# Nanobody side chains at a mixed hydrophobic and charged site on elongation factor 1-beta

The site studied here, on elongation factor 1-beta from a Thermoplasmata archaeon, placed hydrophobic side chains close to acidic and basic ones. A binder had to cover the nonpolar surface without stranding nearby charges or backbone groups away from water. All structures and outcomes below were computed, and they remain predictions untested by experiment.

Target sequence: MGEVVALIRVMPKDILDEAGMEKLKSRIEGRIKEPARLERMEVKDIAFGIKAINVTVVVPDAAGGADLVAESLSKIDEVESAEVVDVGRL

Starting nanobody (VHH) sequence: EVQLVESGGGLVQTGGSLRLSCTASGSNLITYVTGWYRQVPGTQYELVAGIFIDGRLRYEDSVKGRFTISRDNAKNTLYLQMNSLKPEDTGMYYCAGLNVRTVYLSWGQGTQVTVSS

Structure prediction before any mutation:
Amino acid sequence: MGEVVALIRVMPKDILDEAGMEKLKSRIEGRIKEPARLERMEVKDIAFGIKAINVTVVVPDAAGGADLVAESLSKIDEVESAEVVDVGRL
Amino acid sequence: EVQLVESGGGLVQTGGSLRLSCTASGSNLITYVTGWYRQVPGTQYELVAGIFIDGRLRYEDSVKGRFTISRDNAKNTLYLQMNSLKPEDTGMYYCAGLNVRTVYLSWGQGTQVTVSS
């Protein structure tokens, strides 16, 4: 049973100030539950003052695992989109 | 992706007004974060004003009260009304649209605004 590492780009609907970004990070953390685990979050500047969060998760090598995490993150109210942009095996 | 074409730039005296237009094709602007950037050549691009998908507006501090951004959804056109122009407003003005789902930033070709003393 292998694991995959997935990079999920989380794009907010709007500009978030520092407190808003910290709240979004906390919401992301709360949505990642076993068997998935959160490895890293990186904030990236995009445009118009909007920042995205690159979220690195490890999930079991099962069909749709990373996509299920991305779908869960996309349901956060502040989030415009959450998409898997890279995957790799462990 | 969206294609953007600016117009309305020109030479104007201090205190004057200009209205910039940005006509979009290929996609509907209502699904984009849209706005205007400006640049003096050799410097960094500066966000002037933006319209977010939920309709919220943002203005750079130095243009608040003087510039008004708006969008006509029926014409798929973004506007920037610039009043009380100052020499420091001189620059190349670009229309921009961010597709938040693909994270792709589309730019127009730019229109020159020159404000004389």

Residues were numbered sequentially along each chain, not by an antibody scheme. In the starting model, the target's loop residue Phe48 was surrounded by binder Val33, Tyr37, Leu47, Phe52 and Leu98. The binder's CDR2 loop faced target Asp14 and Ile15, while CDR3 lay across target strands bearing Arg9, Met11, Ile46, Ala47, Glu80 and Ser81. Each variant was made from the best design so far, called the working design, and compared with it.

## CDR3 and CDR2 contacts

When valine 103 was mutated to alanine, predicted affinity for the target rose. Both side chains, in CDR3, rested against target Arg9 and Ile46. Elsewhere, binder Arg101 gained a backbone hydrogen bond to target Arg9, and binder Phe52 lost contact with target Phe48. The smaller residue may have let CDR3 settle closer to the target strand. This variant became the working design.

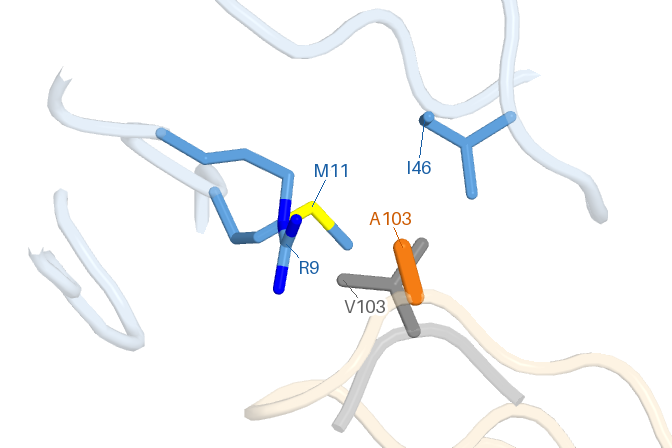
Valine 103 to alanine near target Arg9, Met11 and Ile46, with the old side chain in gray, the new one in orange and target residues in blue. Throughout, dashed lines are the polar contacts of just the one model drawn; only those that persist from model to model count as bonds in the text.

The leucine 98 to phenylalanine variant looked like a large step backward in the model. Leu98, in CDR3, had nestled against target Ile46 and Phe48, whereas the variant could not be placed reliably on the target. A rigid ring probably fitted this space less well than a branched aliphatic chain. Leucine was retained.

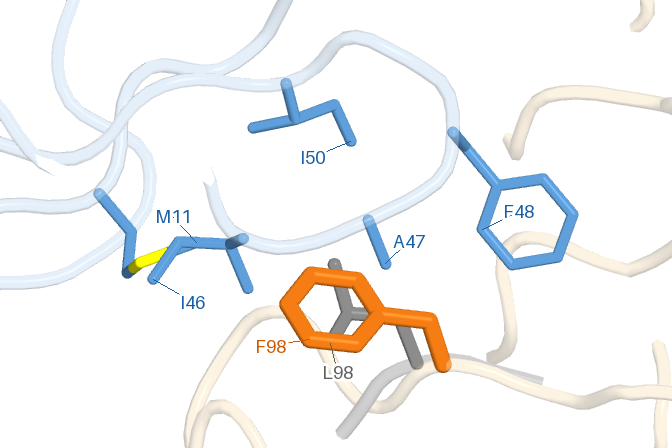
Leucine 98 to phenylalanine beside target Met11, Ile46, Ala47, Phe48 and Ile50.

With aspartate 54 mutated to serine, the binder was expected to outbind the working design. Neither residue held a stable target contact from this CDR2 position, so direct contacts did not explain the gain. In the starting model, however, Asp54 had been near target Asp14, and removing its negative charge may have eased repulsion. Ser54 was carried forward.

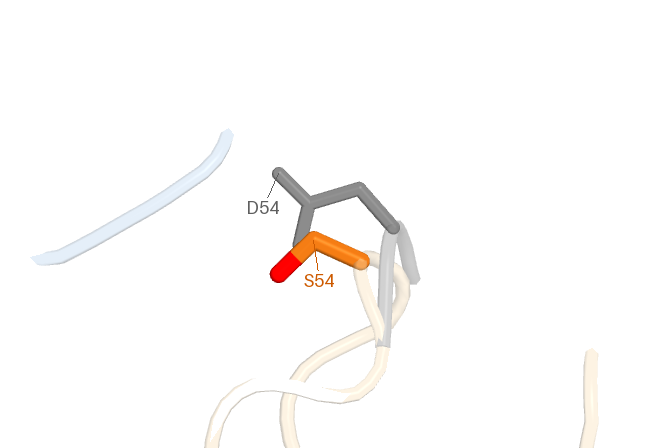
Aspartate 54 to serine, with no target residue near enough to be drawn.

Leucine 105 to tyrosine was evaluated as a major downgrade in predicted binding. Leu105, near the end of CDR3, had covered target Ala47, but tyrosine only grazed Ile46 and Ala47. The large, flat ring apparently could not reproduce that fit against a small methyl group. The mutation was discarded.

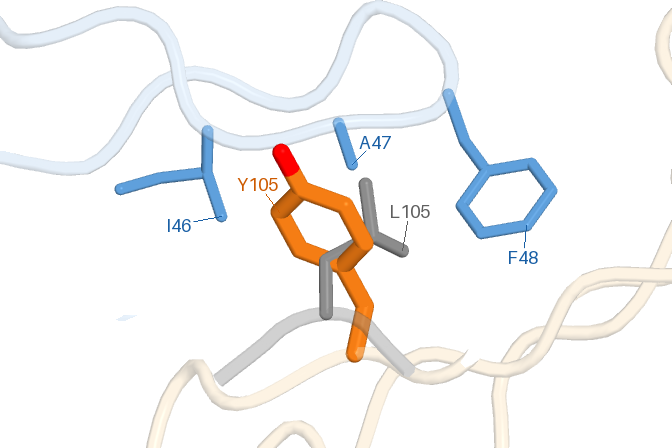
Leucine 105 to tyrosine next to target Ile46, Ala47 and Phe48.

## The Glu80 and Ala47 flanks

Compared with the working design, the variant carrying threonine 34 to valine and isoleucine 53 to arginine showed a gain in predicted affinity. Position 34, in CDR1, made only marginal contact with target Phe48 before and after. In CDR2, Ile53 had leaned against target Glu80, and arginine kept that contact while adding a salt bridge. Binder Leu98 also reached target Ala47. Pairing the carboxylate with a positive charge was a plausible source of the gain, although neither mutation was tested alone. Both entered the working design.

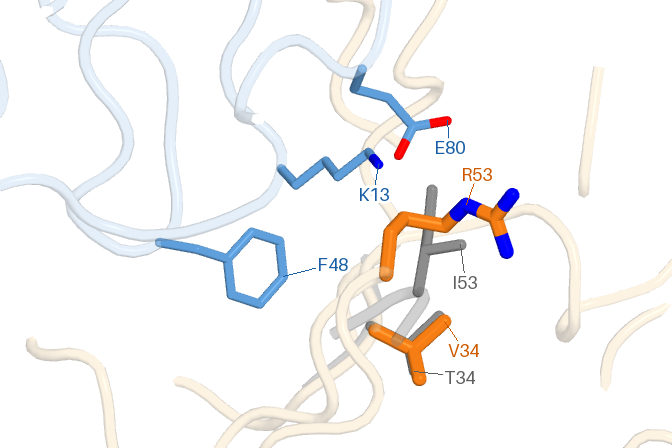
Isoleucine 53 to arginine and threonine 34 to valine, shown with target Lys13, Phe48 and Glu80.

Introducing arginine 53 to lysine together with leucine 98 to valine sharply lowered predicted affinity. Arg53 had paired with target Glu80, and Leu98 had touched target Ile46, Ala47 and Phe48. The variant gave no dependable binding geometry. Lysine preserved charge and valine preserved hydrophobicity, but both were shorter, and either might have fallen short of its partners. Neither was kept.

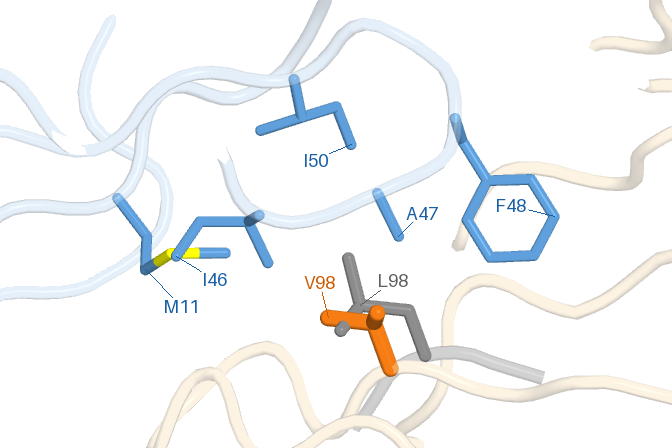
Leucine 98 to valine among target Met11, Ile46, Ala47, Phe48 and Ile50.

The leucine 105 to isoleucine variant appeared essentially neutral in the model. Isoleucine sat against target Ala47 as leucine had, though binder Leu98 lost its own contact with that residue. The position seemed to tolerate different branching in an aliphatic side chain of the same size. The working design kept leucine.

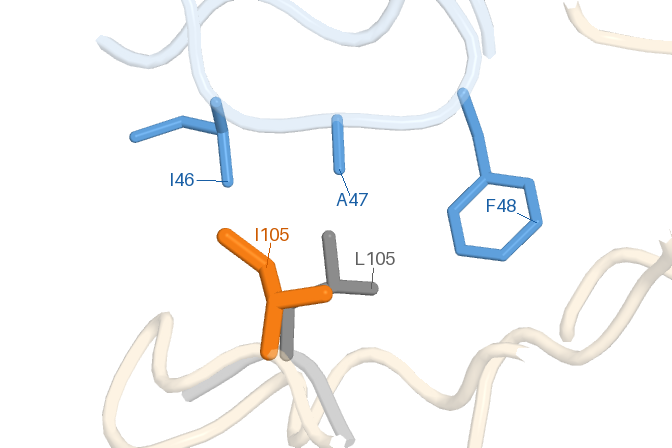
Leucine 105 to isoleucine alongside target Ile46, Ala47 and Phe48.

With arginine 53 to tyrosine and leucine 105 to glutamine included, the binder was predicted to fall far behind the working design. Tyr53 still lay against target Glu80 but could not form the salt bridge. Gln105 kept the contact with target Ala47 and added a hydrogen bond to the backbone of target Ile46. That bond evidently did not offset the cost, which could have come from the lost charge pair, from placing an amide on nonpolar surface, or from both. The pair was rejected.

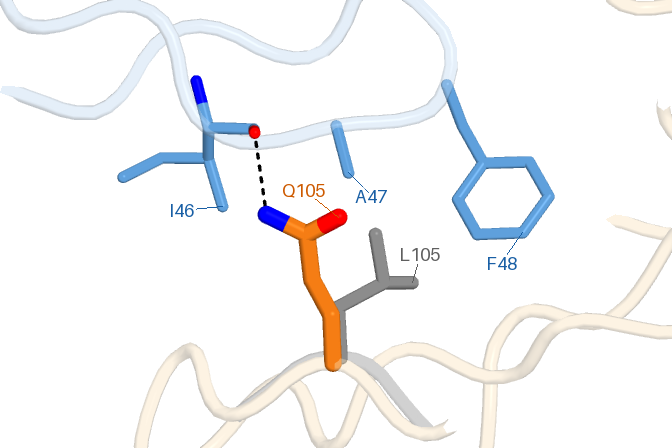
Leucine 105 to glutamine near target Ile46, Ala47 and Phe48.

## The surface around Phe48

Alanine 96 to tyrosine and glycine 97 to phenylalanine, evaluated together, amounted to a severe downgrade in predicted binding. The original residues, at the base of CDR3, only brushed target Phe48, and the model found no reliable placement for the variant. The added rings may have crowded the space that received Phe48 or distorted the loop. Both small residues stayed.

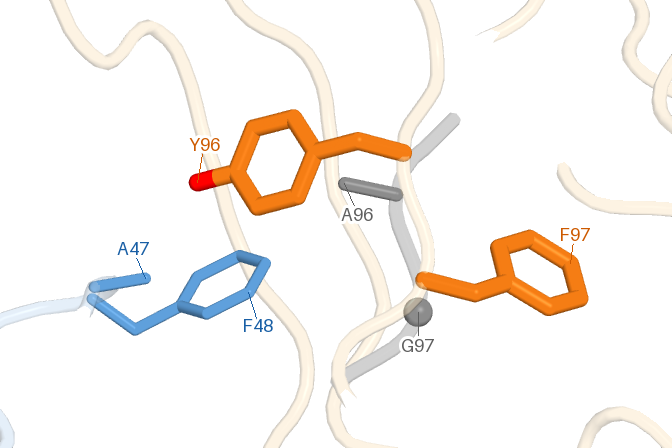
Alanine 96 to tyrosine and glycine 97 to phenylalanine, shown with target Ala47 and Phe48.

Relative to the working design, the variant combining leucine 98 to phenylalanine with alanine 103 to leucine showed a large loss of predicted affinity. Phe98 retained leucine's contacts with target Ile46, Ala47 and Phe48, while Leu103 kept target Arg9 and exchanged Ile46 for Met11. Binder Ala96 and Leu105 gained contact with target Phe48, and binder Ser54 with target Asp14.

However, backbone hydrogen bonds disappeared between binder Val100 and target Ser81 and between binder Arg101 and target Arg9. Arg101 also lost a salt bridge to target Glu83. The extra bulk may have displaced CDR3 from the strands, and Phe98 had already been unfavorable alone. Neither mutation was adopted.

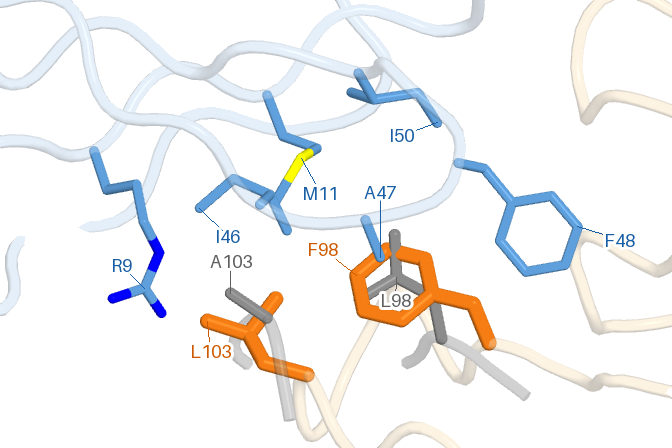
Leucine 98 to phenylalanine and alanine 103 to leucine amid target Arg9, Met11, Ile46, Phe48 and Ile50.

When phenylalanine 52 to glutamate and leucine 98 to asparagine were introduced, predicted affinity fell steeply. Phe52, in CDR2, had spanned target Asp14, Ile15, Phe48 and Ile50, and Leu98 had covered target Ile46 through Phe48. No credible complex emerged for the variant. The mutations put polar groups against hydrophobic surface, and glutamate may also have repelled Asp14. The working design was unchanged.

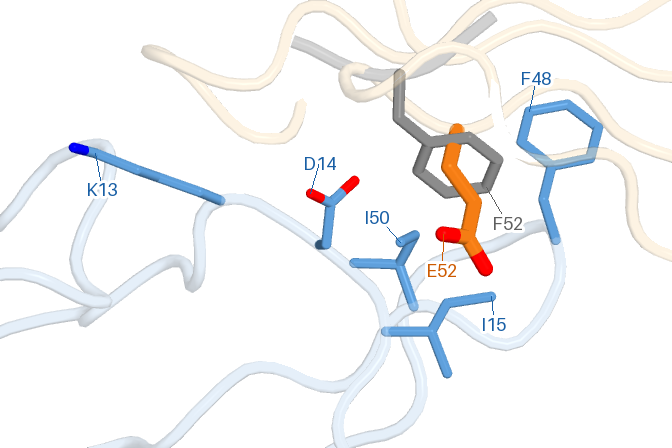
Phenylalanine 52 to glutamate facing target Asp14, Ile15, Phe48 and Ile50.

The variant with phenylalanine 52 to tyrosine and valine 100 to isoleucine looked like an improvement in the model. Tyr52 preserved the ring's contacts and added a hydrogen bond to the backbone of target Phe48. In CDR3, Val100 had touched target Glu80 and formed a backbone hydrogen bond to Ser81. Ile100 lacked that bond but reached target Met11, Lys13 and Ile50 as well as Glu80.

Elsewhere, binder Arg53 and Arg58 gained hydrogen bonds to the backbones of target Lys13 and Phe48, respectively, and binder Ala96 closed against Phe48. Arg58 gave up its salt bridge to target Asp14 and its contact with Ile15, and binder Leu98 lost target Ala47. Modest extensions that preserved each side chain's character seemed to suit the site, but their contributions could not be separated. Both were carried forward.

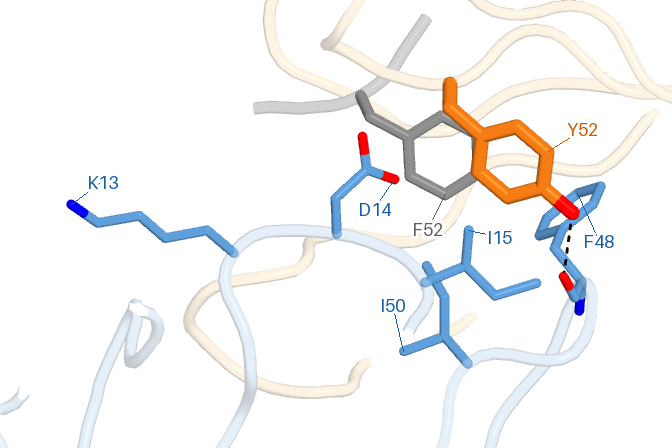
Phenylalanine 52 to tyrosine with target Lys13, Asp14, Ile15, Phe48 and Ile50.

With tyrosine 52 to lysine and leucine 98 to tyrosine present, the binder was expected to underperform the working design by a wide margin. Its position on the target was poorly defined. The mutations removed the ring that had covered target Ile15, Phe48 and Ile50 and bonded to the Phe48 backbone. They also put an aromatic residue where leucine had fitted against target Ile46, Phe48 and Ile50. Either could have disrupted the interface, and both were dropped.

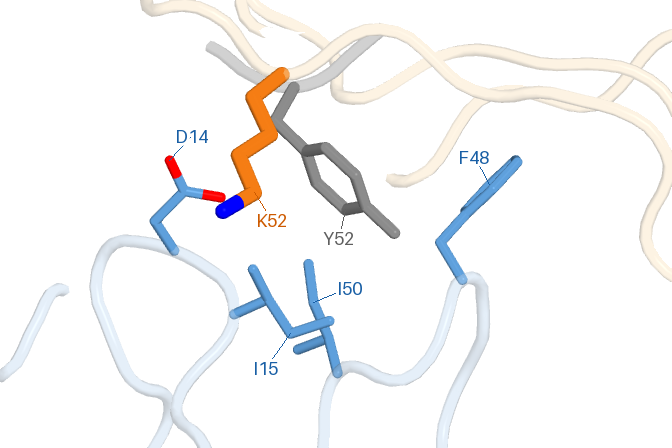
Tyrosine 52 to lysine, with the variant laid onto the earlier design's pose near target Asp14, Ile15, Phe48 and Ile50.

## The rim of the interface

Arginine 56 to serine with arginine 101 to lysine came out roughly even in predicted binding. Arg56, in CDR2, had only skimmed target Ile15, and serine made no lasting contact. In CDR3, Lys101 preserved arginine's contact with target Glu80 and its backbone hydrogen bond to Ser81. Binder Arg53 gained a backbone hydrogen bond to target Asp14, while binder Arg58 lost its bond to the target's Phe48 backbone. Neither replaced guanidinium group appeared essential, and the working design stayed as it was.

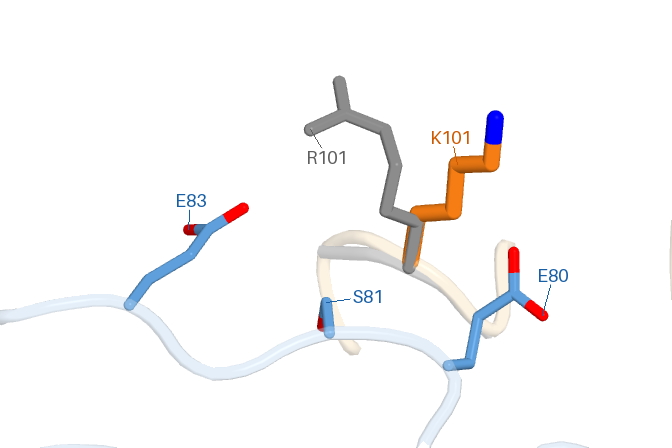
Arginine 101 to lysine beside target Glu80, Ser81 and Glu83.

Against the working design, the variant carrying arginine 53 to methionine and leucine 105 to alanine showed a loss of predicted affinity. Met53 lost both the salt bridge to target Glu80 and the hydrogen bond to the target's Lys13 backbone, keeping only faint contact with Lys13 and Asp14. Ala105 scarcely reached target Ala47, and binder Arg58 lost its bond to the target's Phe48 backbone. Both flanks seemed to loosen, so the loss could not be assigned to one mutation. Neither was retained.

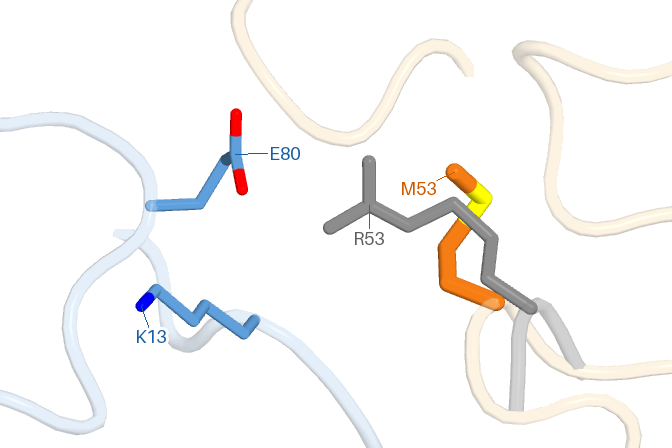
Arginine 53 to methionine near target Lys13 and Glu80.

When arginine 101 to lysine was introduced alone, predicted affinity held about level. The contact with target Glu80 and the backbone hydrogen bond to Ser81 persisted, although binder Ala96 lost contact with target Phe48. A bond made by the main chain would be expected to survive such a conservative exchange. Arginine remained in the working design.

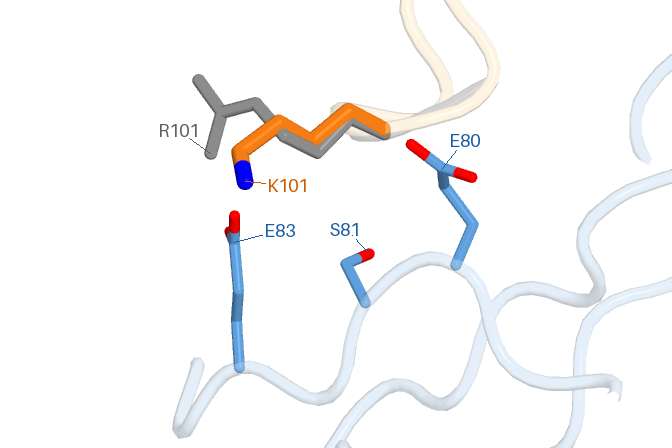
Arginine 101 to lysine, as a single mutation, with target Glu80, Ser81 and Glu83.

The leucine 105 to valine variant looked about equivalent to the working design in the model. Valine made only light contact with target Ile46 and Ala47, where leucine had sat firmly against Ala47. Tyrosine had made similarly light contact and fared far worse, so side-chain size and character probably mattered more here than closeness to Ala47. Valine was not adopted.

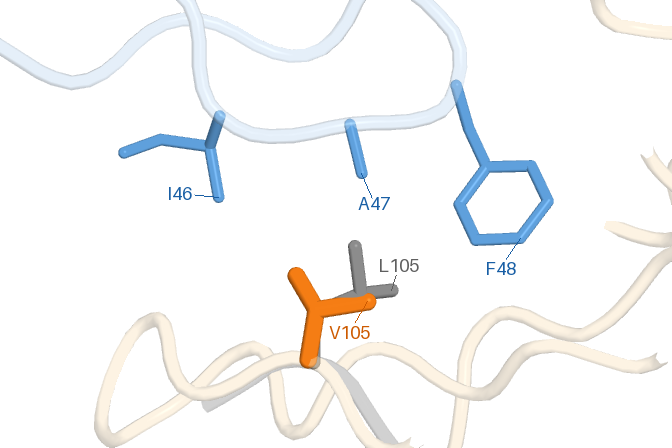
Leucine 105 to valine next to target Ile46, Ala47 and Phe48.

With leucine 105 mutated to histidine, the binder was predicted to trail the working design. Histidine maintained the contact with target Ala47, but binder Ile100 lost its contact with target Met11. The polar ring may have suited this nonpolar surface poorly or shifted the rest of CDR3. Leucine was kept.

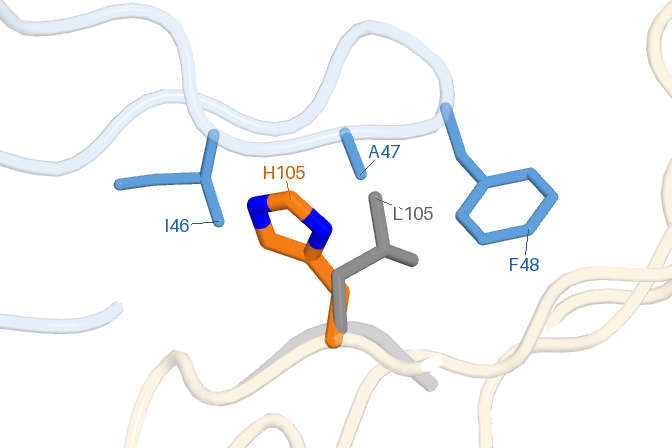
Leucine 105 to histidine by target Ile46, Ala47 and Phe48.

Arginine 101 to lysine combined with leucine 105 to valine made little difference to predicted binding. Lys101 kept arginine's contacts and added a salt bridge to target Glu80, while Val105 lightly touched target Ile46 and Ala47. Binder Tyr52 and Ser54 lost their interactions with target Asp14, and binder Ala96 lost target Phe48. The new charge pair thus brought no net benefit, and the result matched those of the single mutations. The pair was not carried forward.

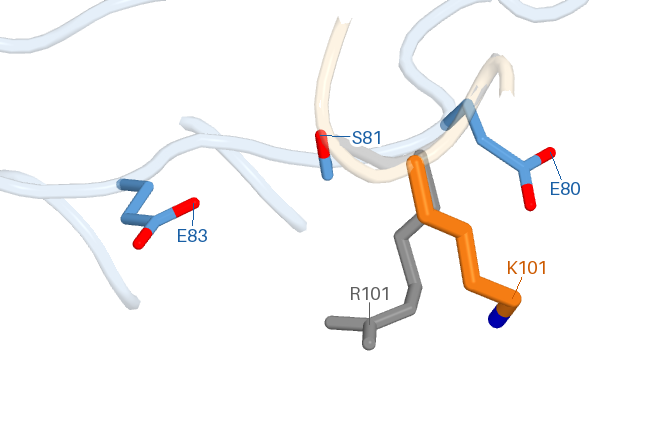
Arginine 101 to lysine, from the variant that also carried valine 105, with target Glu80, Ser81 and Glu83.

## The final design

The best design overall was the working design established by phenylalanine 52 to tyrosine and valine 100 to isoleucine. It also carried threonine 34 to valine, isoleucine 53 to arginine, aspartate 54 to serine and valine 103 to alanine. It was predicted to bind far better than the starting nanobody, and its interface was modelled with confidence.

Final sequence: EVQLVESGGGLVQTGGSLRLSCTASGSNLITYVVGWYRQVPGTQYELVAGIYRSGRLRYEDSVKGRFTISRDNAKNTLYLQMNSLKPEDTGMYYCAGLNIRTAYLSWGQGTQVTVSS

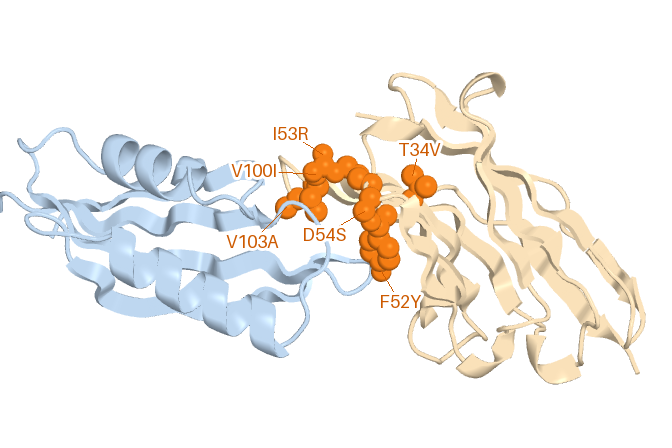
The final complex, with the target in pale blue, the binder in pale orange and side chains that differ from the start as orange spheres.

## What the target wants from a binder

The predictions favored a close-fitting hydrophobic enclosure for target Phe48 and its neighbors Ile46 and Ile50. Binder Val33, Tyr37, Leu47, Tyr52, Ala96 and Leu98 formed it, with Tyr37, Tyr52 and Arg58 also hydrogen bonding to the Phe48 backbone. The preferred pattern was an aromatic ring at position 52, leucine at 98 and small residues at 96 and 97. Every variant that replaced Leu98 fared far worse, although only phenylalanine was tested alone.

Along CDR3, the predictions favored isoleucine at 100, reaching target Met11 and Ile50, and alanine at 103, beside target Arg9. In the final model, the backbones of binder Arg101 and Thr102 bonded to target Ser81 and Arg9, respectively. Position 101 accepted arginine or lysine, and position 105, over target Ala47, accepted leucine, isoleucine or valine. In CDR2, the favored residues were arginine at 53, paired with target Glu80, and neutral serine at 54, hydrogen bonded to target Asp14.

The predictions argued against rings at binder positions 98 and 105 and an acidic residue at 54. On the weaker evidence of paired mutations, they also disfavored charge at 52, replacement of Arg53, and added bulk at 96, 97 or 103. An extra hydrogen bond or salt bridge did not by itself ensure better predicted binding.